Target, a DUF86 domain-containing protein from Thermodesulfobacteriota: MNDKERILKKMEKVREYLSLIRSIEKECLERFESDPIYRGALLHYLYLTADSCVALAQMMIRFRELGIPQSYQEAIEMLGDRGLLPPDFAYDFARIAGLRNLLAHGYERVKKDLVCEEILPRLREVEIFLGELEKHL

Starting design, an 88-residue minibinder: GKKEILGKLARAMRYLFQQILDTIPPDDPDYKEAEKLFNELNGGPWPSKKELDDDTIQRMISFLERLLHRLSDEYAKIFLEAVKEYEQ

Modelled complex:
Amino acid sequence: MNDKERILKKMEKVREYLSLIRSIEKECLERFESDPIYRGALLHYLYLTADSCVALAQMMIRFRELGIPQSYQEAIEMLGDRGLLPPDFAYDFARIAGLRNLLAHGYERVKKDLVCEEILPRLREVEIFLGELEKHL
Amino acid sequence: GKKEILGKLARAMRYLFQQILDTIPPDDPDYKEAEKLFNELNGGPWPSKKELDDDTIQRMISFLERLLHRLSDEYAKIFLEAVKEYEQ
């Protein structure tokens, strides 16, 4: 499997994660604190989504030979610097690396309001990220 | 655009704040101020809506400009270029 096919396959997995999250997202306010299985599933797929965005940025950087980022956040910012993402979008969206790190350190620190009221309504930005990168494959 | 310009300045400032925290003793007033400003600069994770106001950014710029002589020439150059772009 060549590098382009690996990137496309990873993008497909992210879209699957997003579809699963969207299928349960409307119950967030009612179940996030009261249902540990719901919370675990939702946060796990949010982690996989954020981690995969970072991985896709690194894969694109290698595929296009764009340089050597010094952090996960810089990897996504670099896609903006190099014209693969709209620059303002890239610099804002790159903060998803921080979300990935938050989720990796355990679910207890992740608050209902952050997930249900801020993260979930903005998941369409992941779709924008994928669509923009796909133009450069 | 505005987010890109601010983002480049923020990245340059993060490099300088990290260098200060790595090289200046923790009991130094400059270390303590750098730690406070660095925490403010880092904000929350995506998709946080907390944005730095210009007054806070100018305080960060002024602080870092005062300490430039103690910092790497490479990062100082990148920082000064980002400041020039931001203030235009």

All structures and outcomes here were computationally predicted, and none has been tested by experiment.

## Mutant 1

The first swap, p.Tyr15Phe, removed a hydroxyl from the binder's first helix. The starting design had no reliable placement on the target, so Tyr15 had no known partners.

The mutant was a poorer predicted binder, and the starting design remained the current lead. It could not be placed reliably either, leaving no contacts to explain the difference.

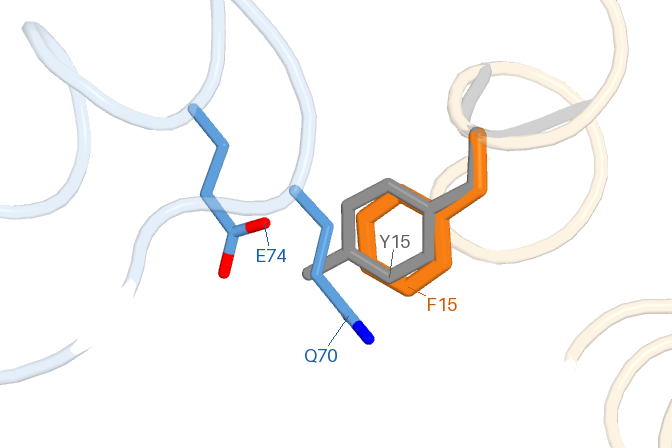
Close-up of p.Tyr15Phe near the target's Gln70 and Glu74, with the old binder overlaid on the new pose (old side chain gray, new one orange, target residues blue). Here and below, any dashes link polar atoms that lie close in one sampled model; the description keeps to bonds found in a majority of the models.

## Mutant 2

In p.Lys49Thr/p.Asp55Glu, one swap fell in a binder loop and the other in the third helix. Neither old residue had contacts that could be assigned.

This was a far better predicted binder and became the current lead. It now had a credible pose, although Thr49 only grazed the target's Glu118 and Arg122, and Glu55 made no lasting contact. Removing a positive charge near Arg122 may have helped, but the swaps were not separated.

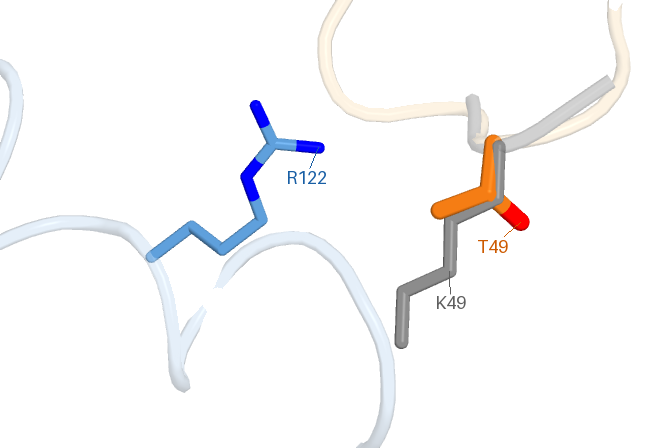
Close-up of p.Lys49Thr with the target's Arg122.

## Mutant 3

Next came p.Arg14His/p.Trp46Asn. The binder's Arg14 formed a salt bridge with the target's Glu77. Trp46, in the loop, nestled against the target's Phe93, Arg95, Ile96, Leu99, Arg122 and Glu125, hydrogen bonding to Glu125 and, backbone to backbone, to Arg95.

The pair was predicted to be strongly deleterious, and no reliable pose remained. Histidine is usually uncharged and asparagine is too small to replace an indole ring, so either could have been responsible.

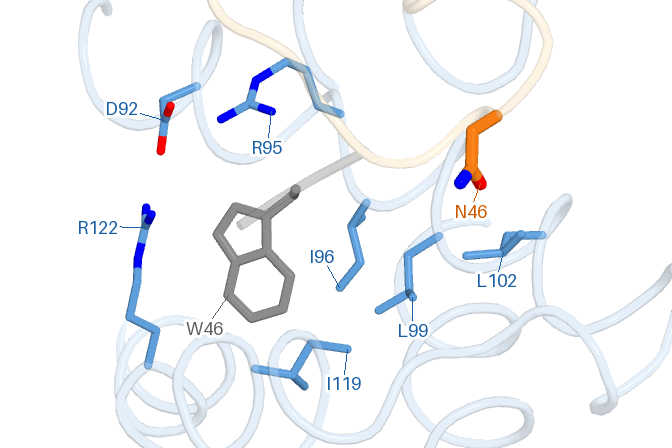
Close-up of p.Trp46Asn, overlaid on the earlier pose, with target residues including Arg95, Ile96, Leu99 and Arg122.

## Mutant 4

The swap p.Gly44Tyr added a large side chain to the same loop, where Gly44 hydrogen bonded through its backbone to the target's Arg95.

A much better predicted binder resulted, and it became the current lead. Tyr44 made only that same bond, but nearby the binder's Pro47 gained contact with the target's Leu114, while Pro45 left the target's Leu99. The aromatic residue probably helped indirectly, by shaping the loop.

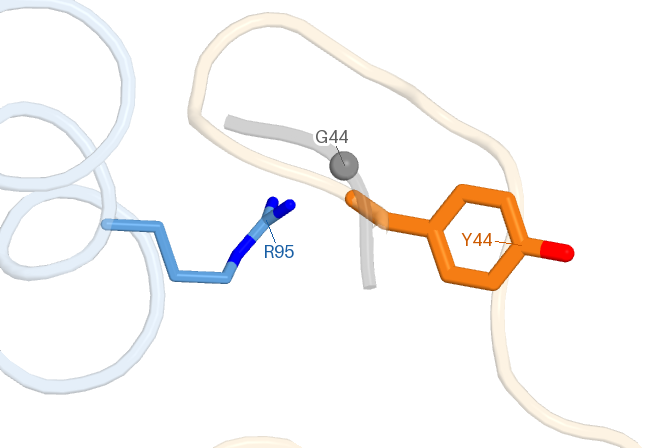
Close-up of p.Gly44Tyr with the target's Arg95.

## Mutant 5

With p.Trp46Tyr, one aromatic residue replaced another. Trp46 lay against the target's hydrophobic Phe93, Ile96 and Leu99 and hydrogen bonded to Arg95 and Glu125.

The swap was predicted to be highly deleterious. The binder shifted, Tyr46 found no stable partner, and the neighboring loop residues lost their hold on the target's Arg95, Gly98 and Glu118. This site appeared to need tryptophan's particular size and shape.

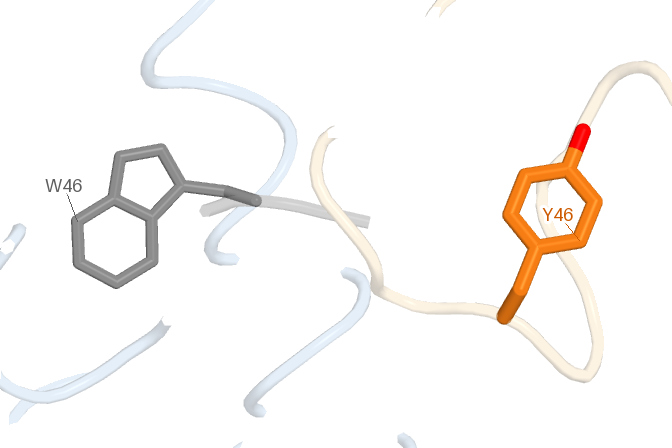
Close-up of p.Trp46Tyr, with the old binder overlaid on the new pose and no target residue near enough to draw.

## Mutant 6

The swaps p.Lys32Gln/p.Tyr44Gly changed the second helix and restored the loop's glycine. Lys32 had no persistent target contact, and Tyr44 bonded through its backbone to the target's Arg95.

This mutant was a much poorer predicted binder. Gln32 made no steady contact and Gly44 kept the backbone bond, but the binder's Pro45 returned to the target's Leu99 and Pro47 lost Leu114. That reversal pointed toward the glycine, without clearing Gln32.

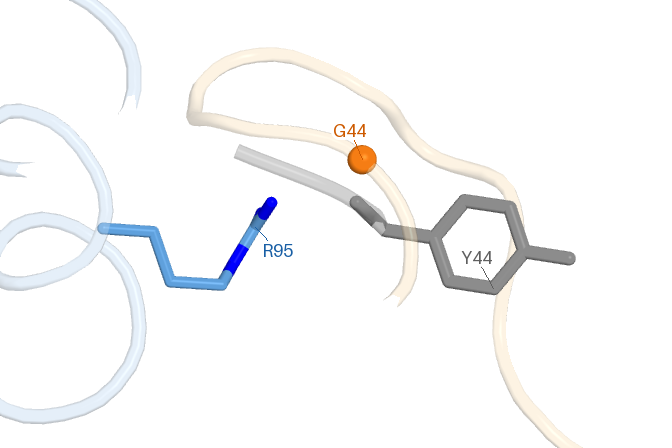
Close-up of p.Tyr44Gly with the target's Arg95.

## Mutant 7

In p.Trp46Lys, a flexible, charged side chain replaced the ring that sat among the target's Phe93, Arg95, Ile96, Leu99, Arg122 and Glu125.

The change was predicted to be severely deleterious, and the binder could no longer be placed with confidence. Lysine probably failed to cover the hydrophobic surface, and its charge would be unwelcome between the target's arginines.

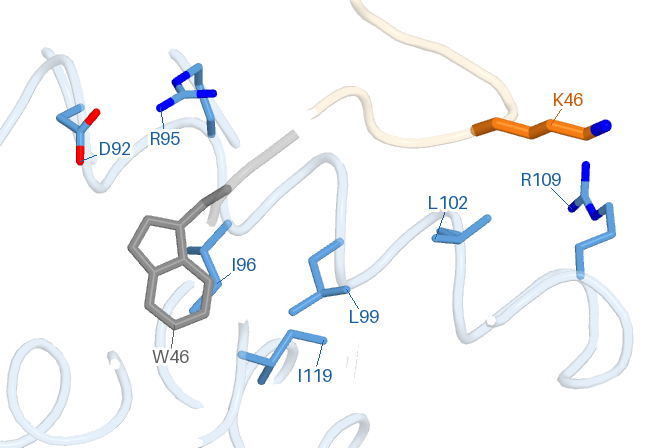
Close-up of p.Trp46Lys, overlaid on the earlier pose, with target residues including Arg95, Ile96 and Leu99.

## Mutant 8

Both swaps in p.Glu4Thr/p.Gln18Asn lay in the first helix. Glu4 rested on the target's Pro87 and Tyr91 and made a backbone hydrogen bond to Asp88, but its charge sat near the acidic Asp81 and Asp88. Gln18 had no lasting contact.

The mutant was a better predicted binder and took over as the current lead. Thr4 kept the packing and backbone bond and added hydrogen bonds to Asp88, while the binder's Arg14 gained contact with the target's Gln73. Asn18 stayed unengaged. Relief of charge repulsion was the likeliest explanation, though neither swap was tested alone.

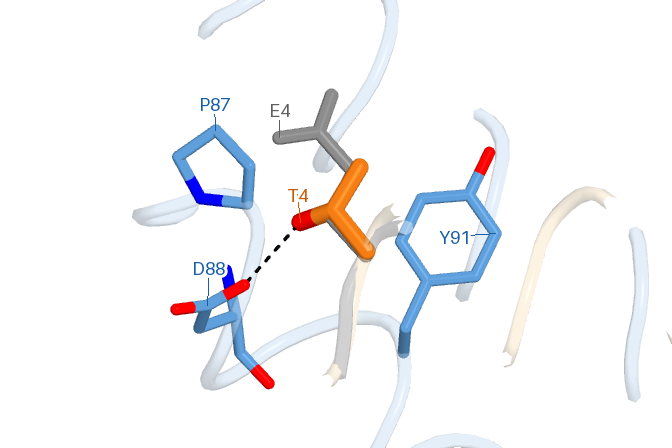
Close-up of p.Glu4Thr with the target's Pro87, Asp88 and Tyr91.

## Mutant 9

Further along that helix came p.Arg11Asp/p.Tyr15Ile. Arg11 lay against the target's Glu74, formed salt bridges with Glu77 and Asp81, and hydrogen bonded to Tyr91. Tyr15 touched the target's Gln70 and Glu74, hydrogen bonding to the latter.

Together they made a far poorer predicted binder, with no dependable pose. Aspartate would face a cluster of like charges, and isoleucine lacks tyrosine's hydroxyl, so both may have contributed.

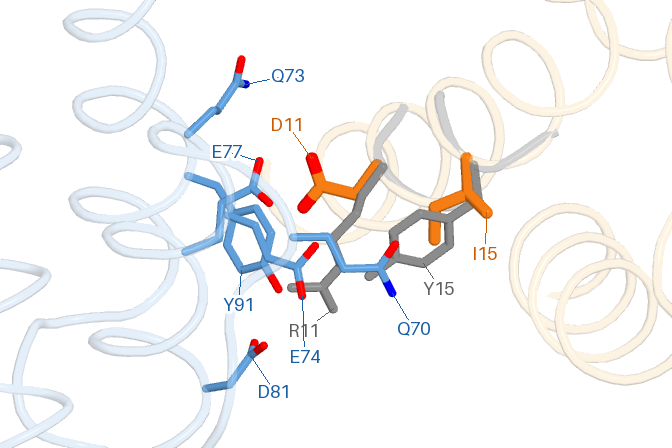
Close-up of p.Arg11Asp/p.Tyr15Ile, overlaid on the earlier pose, with target residues including Gln70, Glu74, Glu77 and Asp81.

## Mutant 10

Here p.Tyr44Gly was tried by itself. Tyr44 still met the target only through its backbone bond to Arg95.

The reversion was predicted to be strongly deleterious. That bond survived, but the binder's Pro45 again settled on the target's Leu99, and Arg14 lost the target's Gln73. Glycine alone was thus enough for a large setback, plausibly because it loosened the loop.

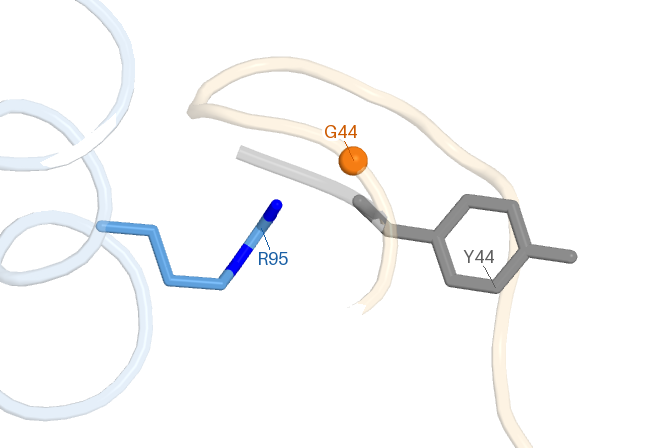
Close-up of p.Tyr44Gly alongside the target's Arg95.

## Mutant 11

The swaps p.Glu40Ala/p.Leu52Pro/p.Met60Val lay in the second helix, the loop and the third helix. None of the old residues touched the target consistently.

The combination was predicted to be beneficial and became the current lead. The new residues made no steady contacts either, but the first helix adjusted. Arg11 added a salt bridge to the target's Glu74 and packing on Glu77. Thr4 traded packing on the target's Pro87 for a hydrogen bond to its backbone, and Tyr15 lost its Gln70 contact and its bond to Glu74. The benefit seemed indirect and could not be assigned to one swap.

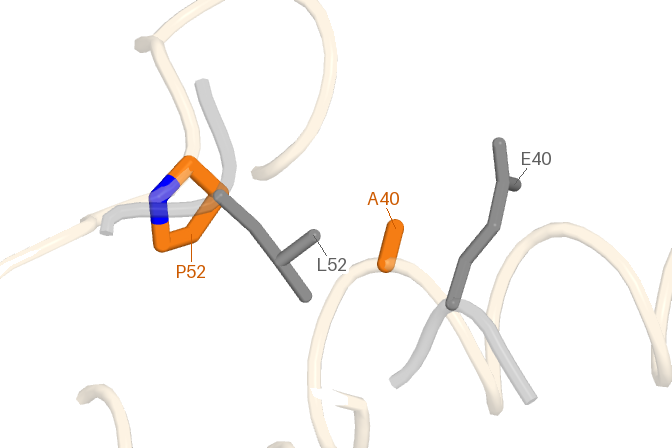
Close-up of p.Glu40Ala/p.Leu52Pro, with no target residue near enough to draw.

## Mutant 12

In p.Gly1Asp/p.Lys2Arg/p.Arg11Leu, the binder's tip changed along with its first helix. Gly1 made a backbone hydrogen bond to the target's Asp88, which Lys2 only brushed. Arg11 formed salt bridges with the target's Glu74, Glu77 and Asp81.

This was a much poorer predicted binder, lacking a trustworthy pose. Leucine cannot form salt bridges, and Asp1 may also have been repelled by Asp88.

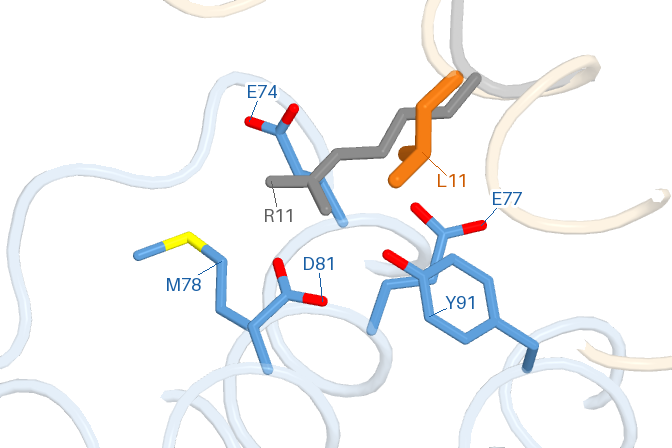
Close-up of p.Arg11Leu, overlaid on the earlier pose, with target residues including Glu74, Glu77 and Asp81.

## Mutant 13

Then came p.Arg11Lys/p.Tyr44Val/p.Thr49Val. Arg11 paired with the target's Glu74, Glu77 and Asp81, Tyr44 made its backbone bond to the target's Arg95, and Thr49 skimmed the target's Arg122.

The set was predicted to be highly deleterious. Lys11 kept most of arginine's contacts but lost the Glu74 salt bridge. The valines preserved their predecessors' contacts, yet the binder's Pro45 moved onto the target's Leu99 and Pro47 left Leu114, as in mutant 6. Both the narrower charged group and the altered loop may have mattered.

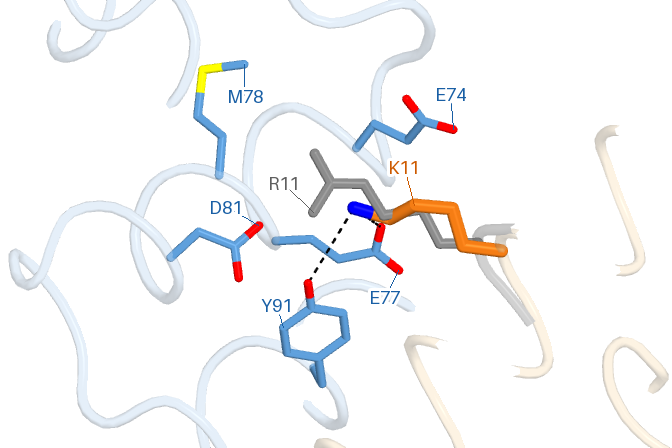
Close-up of p.Arg11Lys with target residues including Glu74, Glu77, Asp81 and Tyr91.

## Mutant 14

The pair p.Arg14Gln/p.Pro45Ala altered both helix and loop. Arg14 leaned on the target's Gln73 and formed a salt bridge with Glu77, while Pro45 sat on the target's Gly98.

The result was a far poorer predicted binder. Gln14 touched the target's Gln70 instead, Ala45 just grazed Arg95, and the binder's Thr4 lost hydrogen bonds to the target's Pro87 and Asp88. Losing either the charge or proline's rigidity could have been to blame.

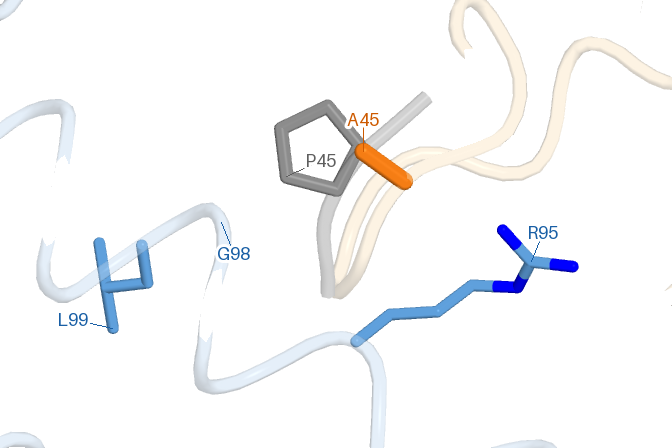
Close-up of p.Pro45Ala with the target's Arg95, Gly98 and Leu99.

## Mutant 15

The single swap p.Arg14Glu reversed the charge of the binder residue that met the target's Gln73 and Glu77.

It was predicted to be strongly deleterious. Glu14 held no stable contact, and the binder's Thr4 again lost hydrogen bonds to the target's Pro87 and Asp88. Without the salt bridge, and with like charges facing each other, the helix probably sat less securely.

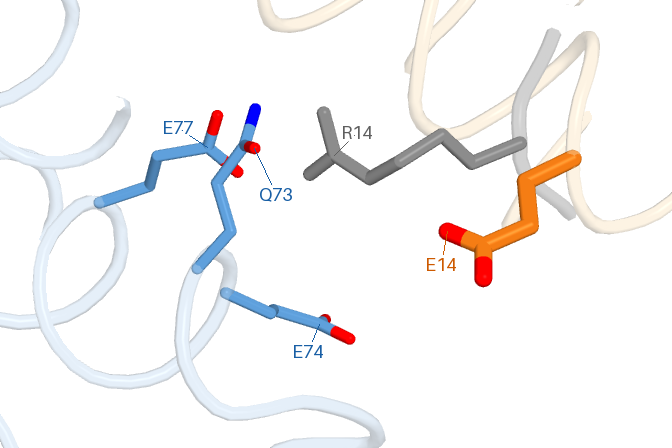
Close-up of p.Arg14Glu with the target's Gln73, Glu74 and Glu77.

## Mutant 16

In p.Arg14Asn/p.Trp46Thr/p.Ser48Tyr, the binder gave up the arginine paired with the target's Glu77, the tryptophan on its hydrophobic patch, and a serine whose backbone bonded to the target's Arg95.

This mutant was a much poorer predicted binder and had no reliable placement. Replacing Arg14 or Trp46 alone had already been costly, so little could be learned about Tyr48.

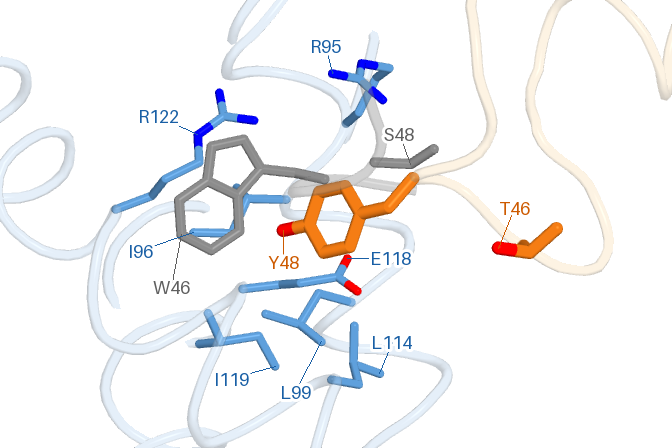
Close-up of p.Trp46Thr/p.Ser48Tyr, overlaid on the earlier pose, with target residues including Arg95, Ile96, Leu99 and Arg122.

## Mutant 17

The swap p.Thr4Lys added a positive charge to the first helix. Thr4 hydrogen bonded to the target's Pro87 and Asp88 and packed against Tyr91.

The change was predicted to be roughly neutral, and the current lead stayed. Lys4 lay against those same residues and kept only its backbone bond to Asp88, which also gained one from the binder's Lys3. Avoiding a negative charge here seemed more important than threonine's own hydrogen bonds.

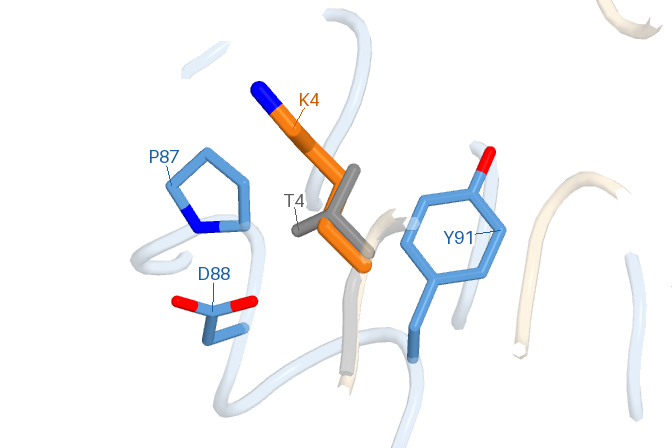
Close-up of p.Thr4Lys with the target's Pro87, Asp88 and Tyr91.

## Mutant 18

In p.Arg14Lys/p.Pro47Phe, the binder's Arg14 kept its charge and Pro47 became aromatic. Arg14 met the target's Gln73 and Glu77. Pro47 fitted against the target's Leu114, Glu118, Ile119 and Arg122, with a backbone hydrogen bond to Arg122.

The pair was predicted to be severely deleterious. Lys14 touched the target's Gln70 and made no salt bridge. Phe47 reached the target's Leu99 and Leu102 and kept Leu114 and Ile119, but left Glu118 and Arg122. The new hydrophobic contacts apparently did not offset the losses, though the blame could not be divided.

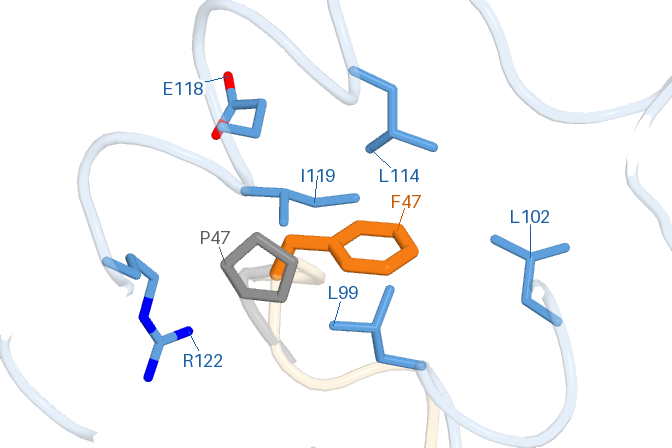
Close-up of p.Pro47Phe with target residues including Leu99, Leu102, Leu114 and Ile119.

## The final design

Mutant 11 was the best overall, a far better predicted binder than the start, with a confidently modelled interface. It carried p.Glu4Thr/p.Gln18Asn/p.Glu40Ala/p.Gly44Tyr/p.Lys49Thr/p.Leu52Pro/p.Asp55Glu/p.Met60Val.

Final sequence: GKKTILGKLARAMRYLFNQILDTIPPDDPDYKEAEKLFNALNGYPWPSTKEPDDETIQRVISFLERLLHRLSDEYAKIFLEAVKEYEQ

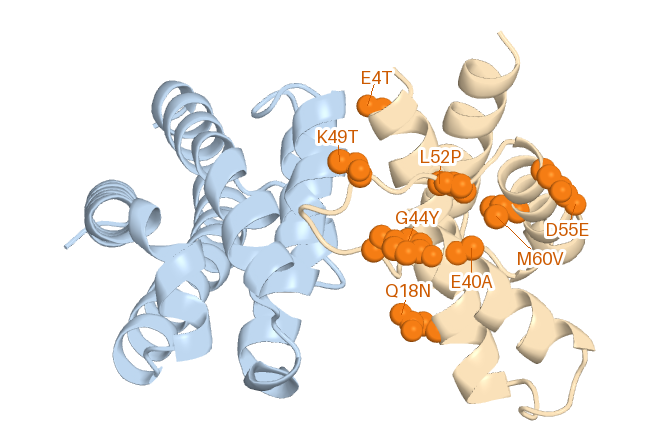
The whole final complex, with the target pale blue, the binder pale orange and side chains that differ from the start as orange spheres.

## What this target wants

The predictions favored a positively charged helix facing the target's acidic surface. The binder's Arg11 paired with Glu74, Glu77 and Asp81, and Arg14 with Glu77. Every mutant replacing either arginine fared much worse, even with lysine, although only p.Arg14Glu was tested alone. Near the target's Asp88, binder position 4 accepted threonine or lysine and seemed best kept free of negative charge. The binder's Lys3, Lys8 and Tyr75 added contacts with the target's Asp92, Tyr91 and Glu74, respectively, but were never varied.

The predictions also favored a well-shaped loop presenting Trp46 to the target's Phe93, Ile96 and Leu99, with backbone hydrogen bonds to Arg95. Tyrosine was preferred at binder position 44, and the prolines flanking Trp46 looked worth keeping, though each was only changed alongside Arg14. The clearest things to avoid were glycine at position 44, any smaller substitute for Trp46, and acidic side chains facing the target's acidic patch.